Side-chain changes in a minibinder against an acetyltransferase

The target is an acetyltransferase.

Target sequence: MKFMECAVRDVIYGTNVRIVKPVNIYECELRDNVFVGPFVEIQKGCVIGSGSRIQSHTFICENVTLGENCFIGHNVTFANDLFRSGAPDPSPDNWISITLGDSVTVGSGAIILSPYICSGAVIGAGSVVVKPIENKGIYAGNPARLLRIL

Starting binder sequence: GNRAALEIKLNTAKDILRILQRQLKYAKNPGYKAALRAVIQMAKDLIAEIEQALEEAGDNVSEAEVEDAREGLYAIYEEWSKAINKYRVKQ

Here is the predicted structure of the unmutated complex.
């Protein structure tokens, strides 16, 4: 049995990055002015764009890209579980990277399974996003649906 | 209508291109840079195809043209994921 500490390990970071421990973040990149709240996990290969804020208890799986000035609420789950119904058409099992554009807002408690969320989109709290979000707008529900175009 | 849907696909492709160009700017690994340039070219080609379809069809954009654009975007998502998975850290 081997115990491994929750830590900041092998992280590339820019200027004015603020991390509130405890966290488990490793082998990823946090660009300038990024904020990471406590109890956050960010896995390897992730890139968090400048000015983005990640609130407490959020889990970000491998190879996720967040653009600039995104707001990720509390207890958001980014997951690469490809067994979900509503996977993009076609739905190959090799879709494992998630990209959010710039200025995306993700409400607390949302689950992100989508390969792409366009810049400026707003995801309501508790939503489950399984399809690409291509239209700038407000989305909510399980599965998330467009409520209003912005 | 179909024209509005195709315009959304165009805007999506343009946003993706901008994101890819930023990723290329930060990339240091030559293999990753080459892979990103390939995806960038796919995005540029898709943009050109959609712009031509919008100009030629006017208000008569077909469902087939919207579907072709969707397929183009899914090809981009696939190649983009492959580039990231190959050249960012893997488990």
């Amino acid at each position: 049995m081997k115990f491994m500490e929750c830590a900041v390990r092998d992280v590339i970071y820019g200027t004015n990055v603020r991390i509130v421990k405890p966290v488990n973040i490793y082998e990823c990149e946090l660009r300038d002015n990024v904020f990471v709240g406590p109890f956050v996990e960010i896995q390897k290969g992730c890139v968090i764009g400048s000015g983005s804020r990640i609130q407490s208890h959020t889990f970000i799986c491998e190879n996720v890209t967040l653009g600039e000035n995104c707001f990720i609420g509390h207890n958001v789950t980014f997951a690469n579980d490809l067994f979900r119904s509503g996977a993009p058409d076609p739905s190959p099992d090799n879709w494992i990277s998630i990209t959010l554009g710039d200025s995306v807002t993700v409400g607390s408690g949302a689950i992100i399974l989508s390969p792409y969320i366009c810049s400026g989109a707003v995801i309501g709290a508790g939503s489950v996003v399984v399809k690409p979000i291509e239209n700038k707008g407000i989305y909510a529900g399980n599965p998330a649906r467009l409520l209003r175009i912005l | 209508g179909n024209r509005a849907a195709l315009e959304i696909k165009l805007n999506t492709a343009k946003d993706i291109l901008r994101i890819l160009q930023r990723q290329l700017k930060y990339a240091k690994n030559p293999g990753y840079k080459a892979a990103l340039r390939a995806v960038i070219q796919m995005a540029k080609d898709l943009i050109a195809e959609i712009e031509q379809a919008l100009e030629e069809a006017g208000d008569n954009v077909s469902e087939a043209e919207v579907e072709d654009a969707r397929e183009g975007l899914y090809a981009i998502y696939e190649e983009w994921s492959k580039a990231i998975n190959k050249y960012r850290v893997k488990q």

All structures described here, and every gain, loss or neutral effect, are computational estimates rather than measurements.

The first variant, I19→A, is predicted to make the binder far less potent than the starting design, which remains the running best. In the binder's first helix, I19 only grazes target T99, G101 and Y116, and alanine keeps no steady contact. Binder D15 also loses its hydrogen bonds to target S119. The isoleucine may therefore fill space that helps seat the helix, despite its light contact.

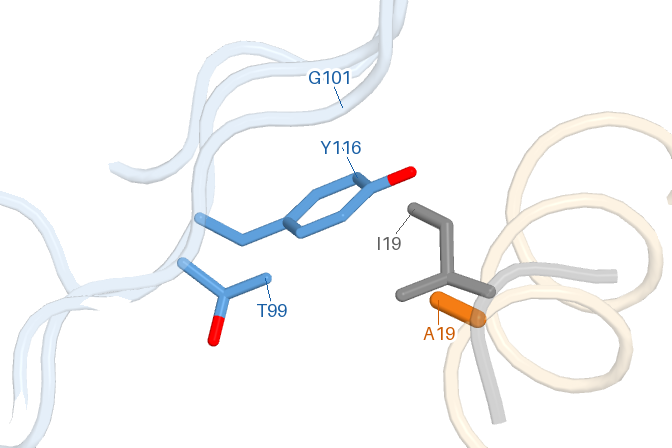
Close-up of I19→A, with the old side chain in gray, the new one in orange and target T99, G101 and Y116 in blue. Only one of the repeated predictions is pictured each time, with dashes for its possible hydrogen bonds; the text counts only contacts that most of the models share.

The next variant carries Q91→K and roughly matches the running best in predicted binding. The glutamine at the binder's C-terminus has no steady partner, whereas lysine forms a salt bridge with target D93. A charge pair on a flexible, exposed tail may gain little over contact with water. The change is not kept.

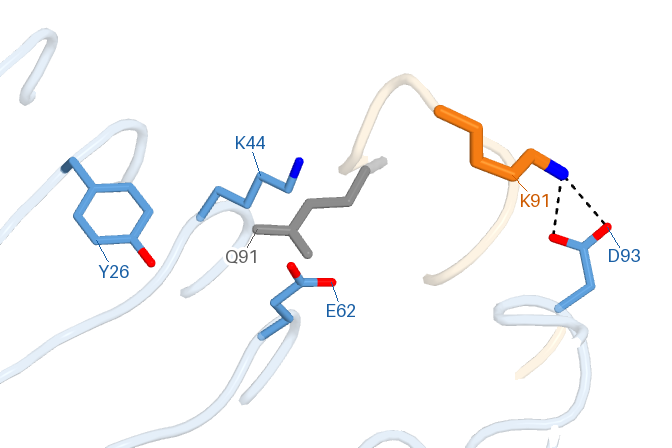
Close-up of Q91→K with target Y26, K44, E62 and D93.

When K90→R is evaluated, it neither helps nor hurts computed binding appreciably. Neither side chain holds a contact with the target from this position in the binder's tail, and the positive charge is preserved. Lysine stays.

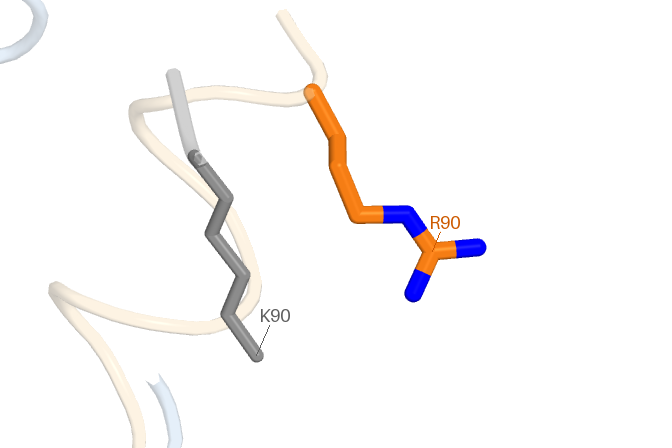
Close-up of K90→R, with the old binder laid onto the new pose and no target residue near enough to be drawn.

R88→H is expected to leave the binder much less potent than the running best. From the binder's third helix, R88 hydrogen bonds to target T65 and the backbone of G45, and rests against G45 and V47. Histidine keeps only the G45 contacts, and binder V89 comes away from target K44. Arginine's length and multiple donor groups probably let it span a site that the short ring cannot, and it is retained.

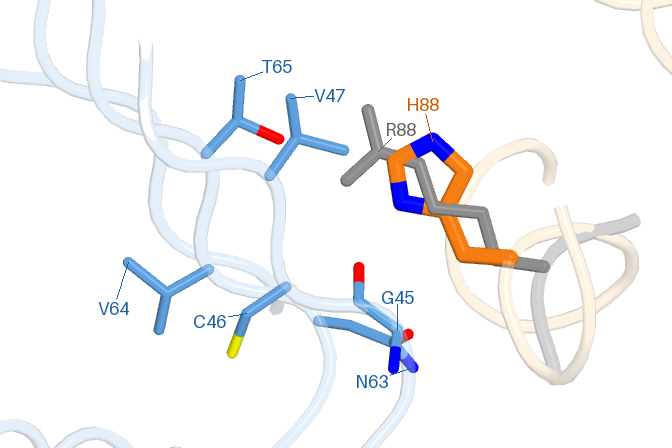
Close-up of R88→H with target G45, V47, T65 and their neighbors.

A binder carrying Y26→K underperforms the running best in predicted binding. The tyrosine, in the first helix, lies against target R31, and an aromatic ring is a good partner for arginine's flat, charged group. Lysine still touches R31 but brings a like charge close to it, while binder D15 loses its hydrogen bonds to target Y116 and S119. Repulsion plausibly disturbs the helix, and the change is discarded.

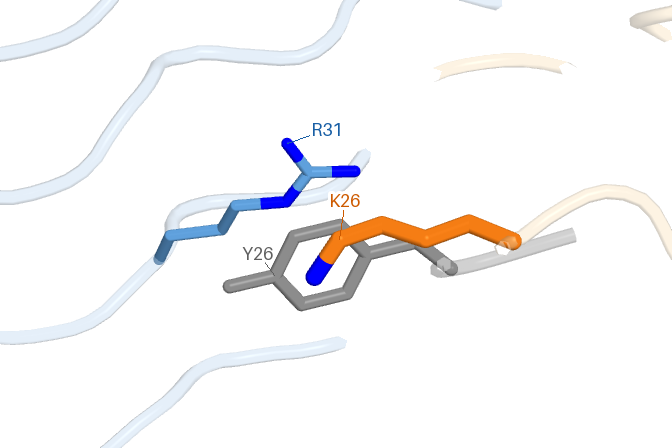
Close-up of Y26→K with target R31.

Evaluation of D15→S shows that it hurts modelled binding. The aspartate, in the first helix, hydrogen bonds to target Y116 and to both the side chain and backbone of S119. Serine merely brushes Y116, which suggests that its small, neutral side chain cannot stand in for the carboxylate. The running best is unchanged.

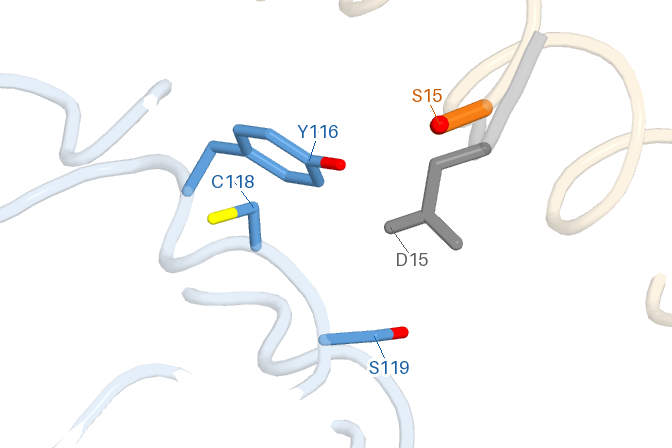
Close-up of D15→S with target Y116, C118 and S119.

D15→E is predicted to render the binder more potent, and this variant becomes the running best. Glutamate keeps a hydrogen bond to target S119 but gives up those to Y116 and the S119 backbone, so the direct contacts do not explain the gain. Elsewhere, binder R22 no longer sits close to the like charge of target R31. The longer side chain may present its carboxylate while letting the helix settle more comfortably.

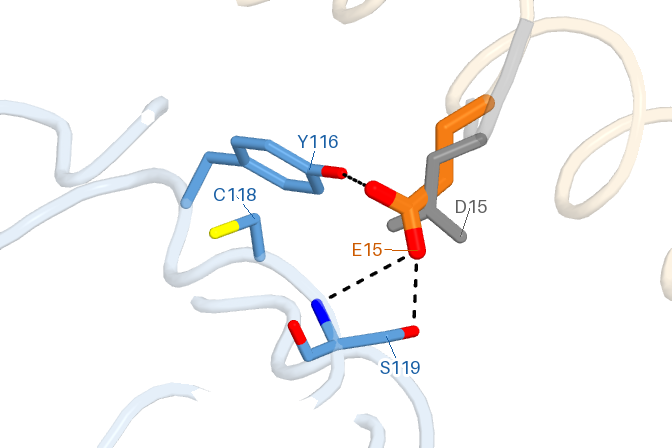
Close-up of D15→E with target Y116, C118 and S119.

With I84→V, the binder performs about as well as the running best in the predictions. Both branched side chains pack from the third helix against target N63 and S97, and the variant adds a contact between binder S81 and target I96. Isoleucine's extra carbon seems dispensable, but with no clear gain from removing it, I84 stays.

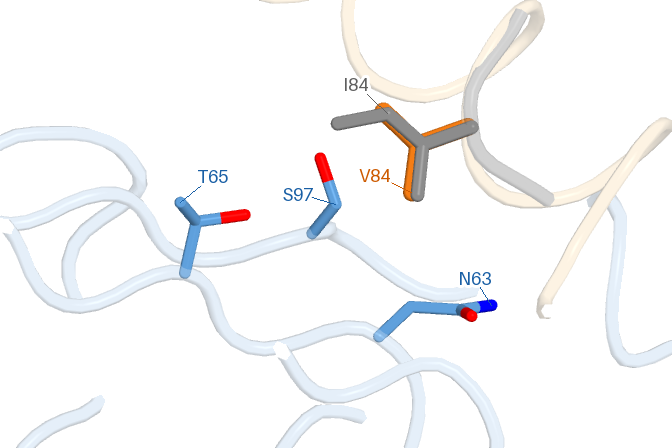
Close-up of I84→V with target N63, T65 and S97.

Binding is next computed for R22→Y, which weakens it. From the first helix, R22 forms salt bridges with target E68 and D102. Tyrosine abandons these to hydrogen bond and pack with target R31, which binder Y26 then no longer touches. New packing by binder S81 and R88 evidently does not compensate. The acidic pair appears to need a positive partner, and arginine is kept.

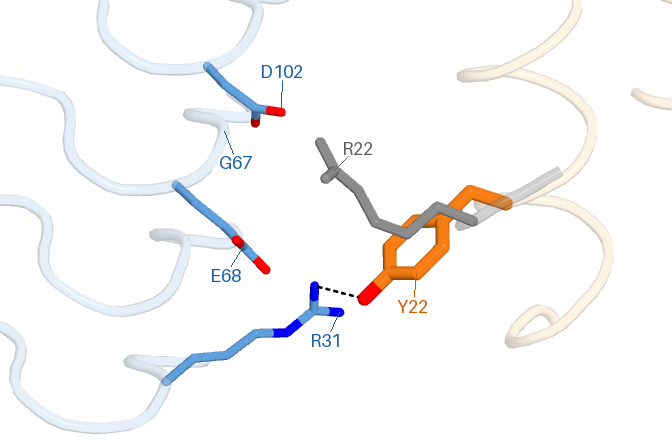
Close-up of R22→Y with target R31, E68 and D102.

Y77→I leaves predicted potency about equal to that of the running best and is not adopted. In the third helix, Y77 packs against target P115, Y116 and P132 and hydrogen bonds to E134, whereas isoleucine only skims I96 and P115. Among other shifts, binder T12 gains a hydrogen bond to E134 and binder I19 settles onto target T99. These adjustments may offset the loss of the ring.

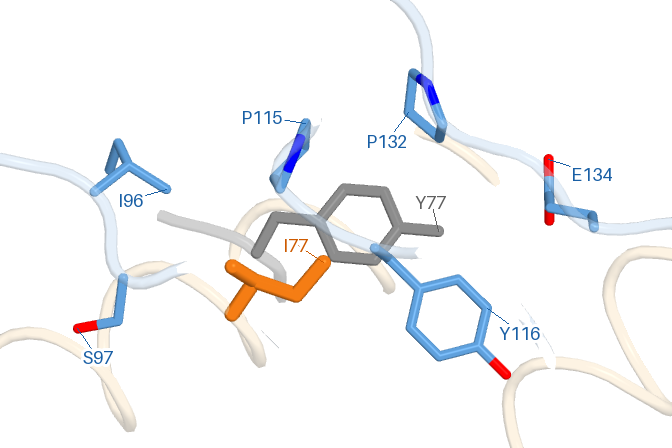
Close-up of Y77→I with target I96, P115, Y116, P132 and E134.

The variant carrying E15→N falls far below the running best in predicted binding and is set aside. Asparagine loses the hydrogen bond to target S119 and makes only glancing contact with Y116. The binder shifts on the target, and its R22 loses the salt bridge to target E68. Both neutral residues tried at position 15 lose S119 while both acids hold it, suggesting that the carboxylate matters, with glutamate's reach preferred.

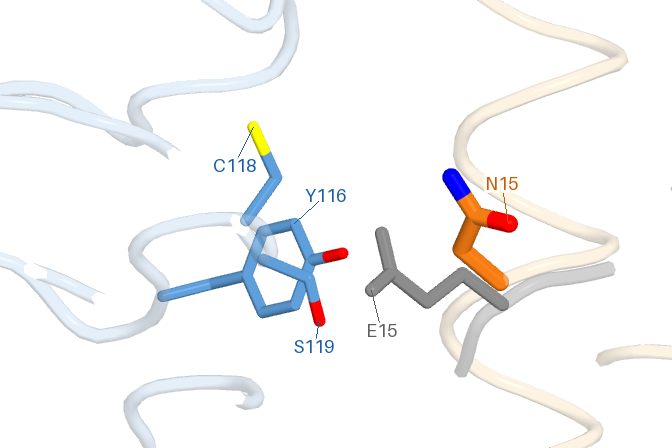
Close-up of E15→N with target Y116, C118 and S119.

On evaluation, K90→Y has little effect on modelled binding. Tyrosine packs against I12 in a strand of the target, where lysine had no steady contact. As with the earlier tail changes, what happens at this probably mobile end seems to count for little, and the tyrosine is not carried forward.

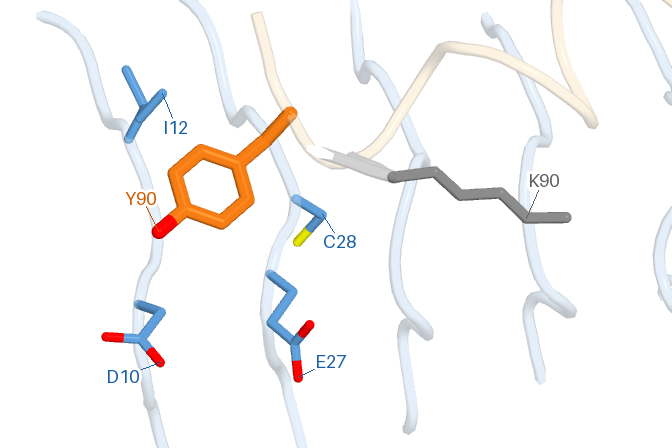
Close-up of K90→Y, with the old binder laid onto the new pose, beside target D10, I12, E27 and C28.

N85→R is expected to make the binder more potent and joins E15 in the new running best. In the third helix, N85 hydrogen bonds to target N63 and the backbone of W95. Arginine gives up N63, keeps W95, and reaches D93 in a short target helix, packing against it and hydrogen bonding to its backbone. Some packing by binder Y77, I84 and R88 is lost, while binder I19 and R22 gain some. A long, positive donor probably suits the backbone carbonyls near this acidic residue.

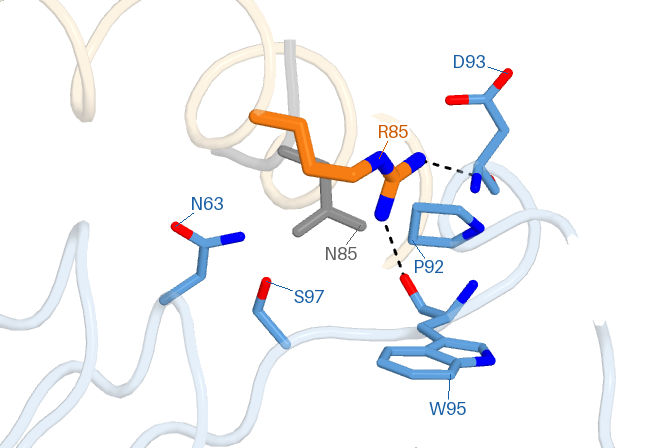
Close-up of N85→R with target N63, P92, D93, W95 and S97.

A binder with Q23→W does worse than the running best in computed binding. Q23, in the first helix, lies in faint contact with target R31, V47 and T65, and tryptophan packs against them all. However, binder R22 loses its salt bridge to target E68, and binder I19 leaves target T99. The bulky ring may win its contacts by displacing its neighbors, and it is not kept.

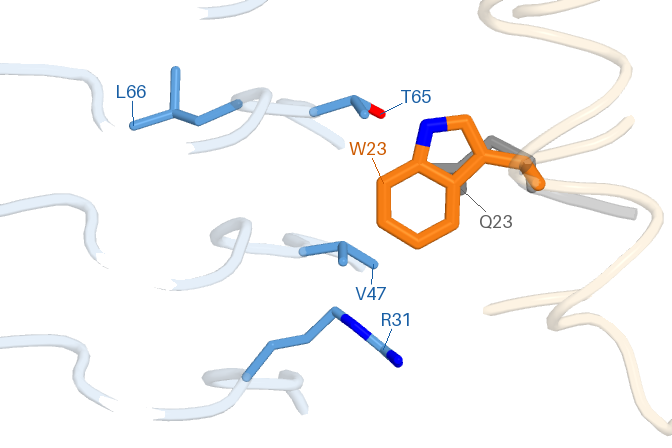
Close-up of Q23→W with target R31, V47, T65 and L66.

Evaluating R85→K reveals neither a clear benefit nor a clear cost to predicted binding. Lysine still packs on target D93 and hydrogen bonds to its backbone, and it trades the backbone of W95 for that of P92. This fits the inference that the site favors a long, positive donor without requiring arginine in particular. R85 remains.

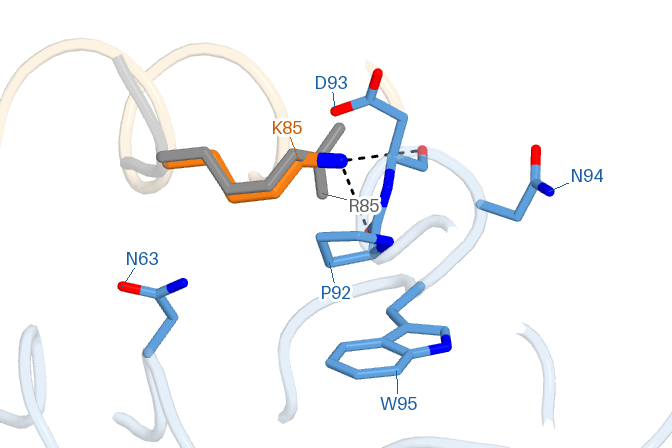
Close-up of R85→K with target P92, D93, W95 and their neighbors.

Y77→F is predicted to leave the binder about as potent as the running best. The ring stays against target Y116 and exchanges P115 for I96. Binder T12 again gains a hydrogen bond to target E134, while binder Y74 loses its packing on target P115 and P132. Taken with the isoleucine variant, this suggests that neither the hydroxyl nor the ring is essential at position 77. Tyrosine stays.

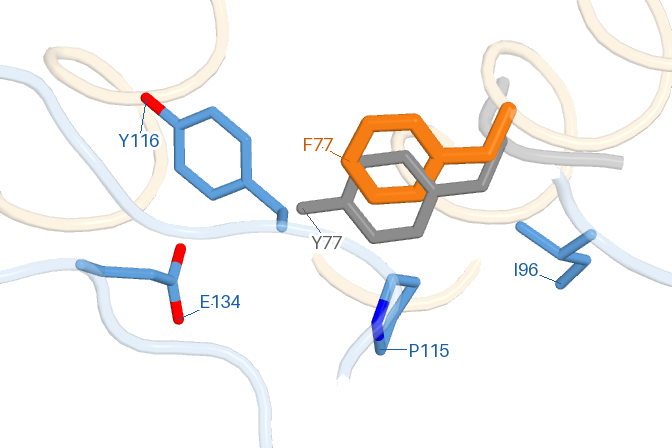
Close-up of Y77→F with target I96, P115, Y116 and E134.

The variant with Q23→E outperforms the running best in predicted binding and replaces it. Glutamate turns a faint contact with target R31 into a salt bridge, although binder I19 loses its packing on target T99. Because glutamate is nearly the same size as glutamine, it probably supplies a complementary charge without the crowding inferred for tryptophan.

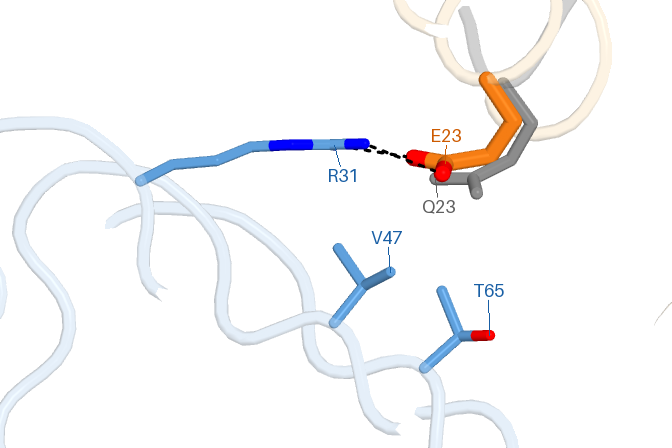
Close-up of Q23→E with target R31, V47 and T65.

The best design overall carries D15→E/Q23→E/N85→R. It is predicted to bind far better than the starting design, and its interface is modelled with confidence.

Final binder sequence: GNRAALEIKLNTAKEILRILQRELKYAKNPGYKAALRAVIQMAKDLIAEIEQALEEAGDNVSEAEVEDAREGLYAIYEEWSKAIRKYRVKQ

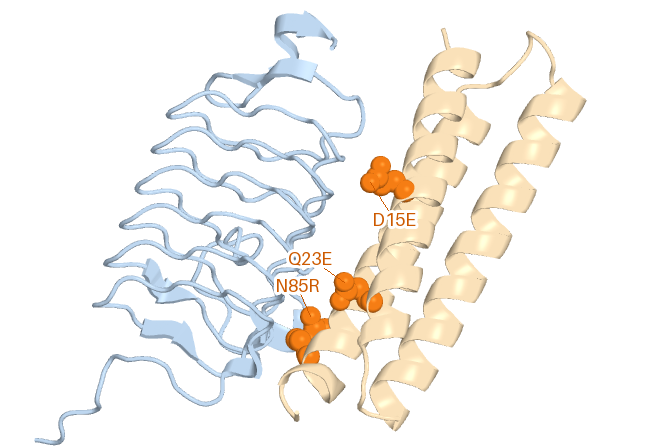
The final complex, with the target in pale blue, the binder in pale orange and the side chains that differ from the start as orange spheres.

The predictions favor a binder that meets this target's largely loop-built surface with well-matched polar groups from two helices. On the binder's first helix, they favor an acid at position 15, preferably glutamate, for target S119, and arginine at 22 for target E68 and D102. Target R31 is best served by glutamate at binder position 23 and tyrosine at 26, and position 19 does much better with isoleucine than with alanine. Binder K9 and R18 add salt bridges to target E134 and D102, respectively, and binder T12 and I16 pack on target Y116, though none of these was varied.

On the binder's third helix, the predictions favor arginine at 88, spanning target G45, V47 and T65, and arginine or lysine at 85 for the target backbone around D93. Positions 77 and 84 tolerate the hydrophobic alternatives tried, and new contacts from tail positions 90 and 91 bring no clear gain. The choices to avoid in this binder are short neutral residues at 15, a stripped-down side chain at 19, loss of the positive charge at 22, a bulky ring at 23, a positive charge at 26 and a shorter reach at 88.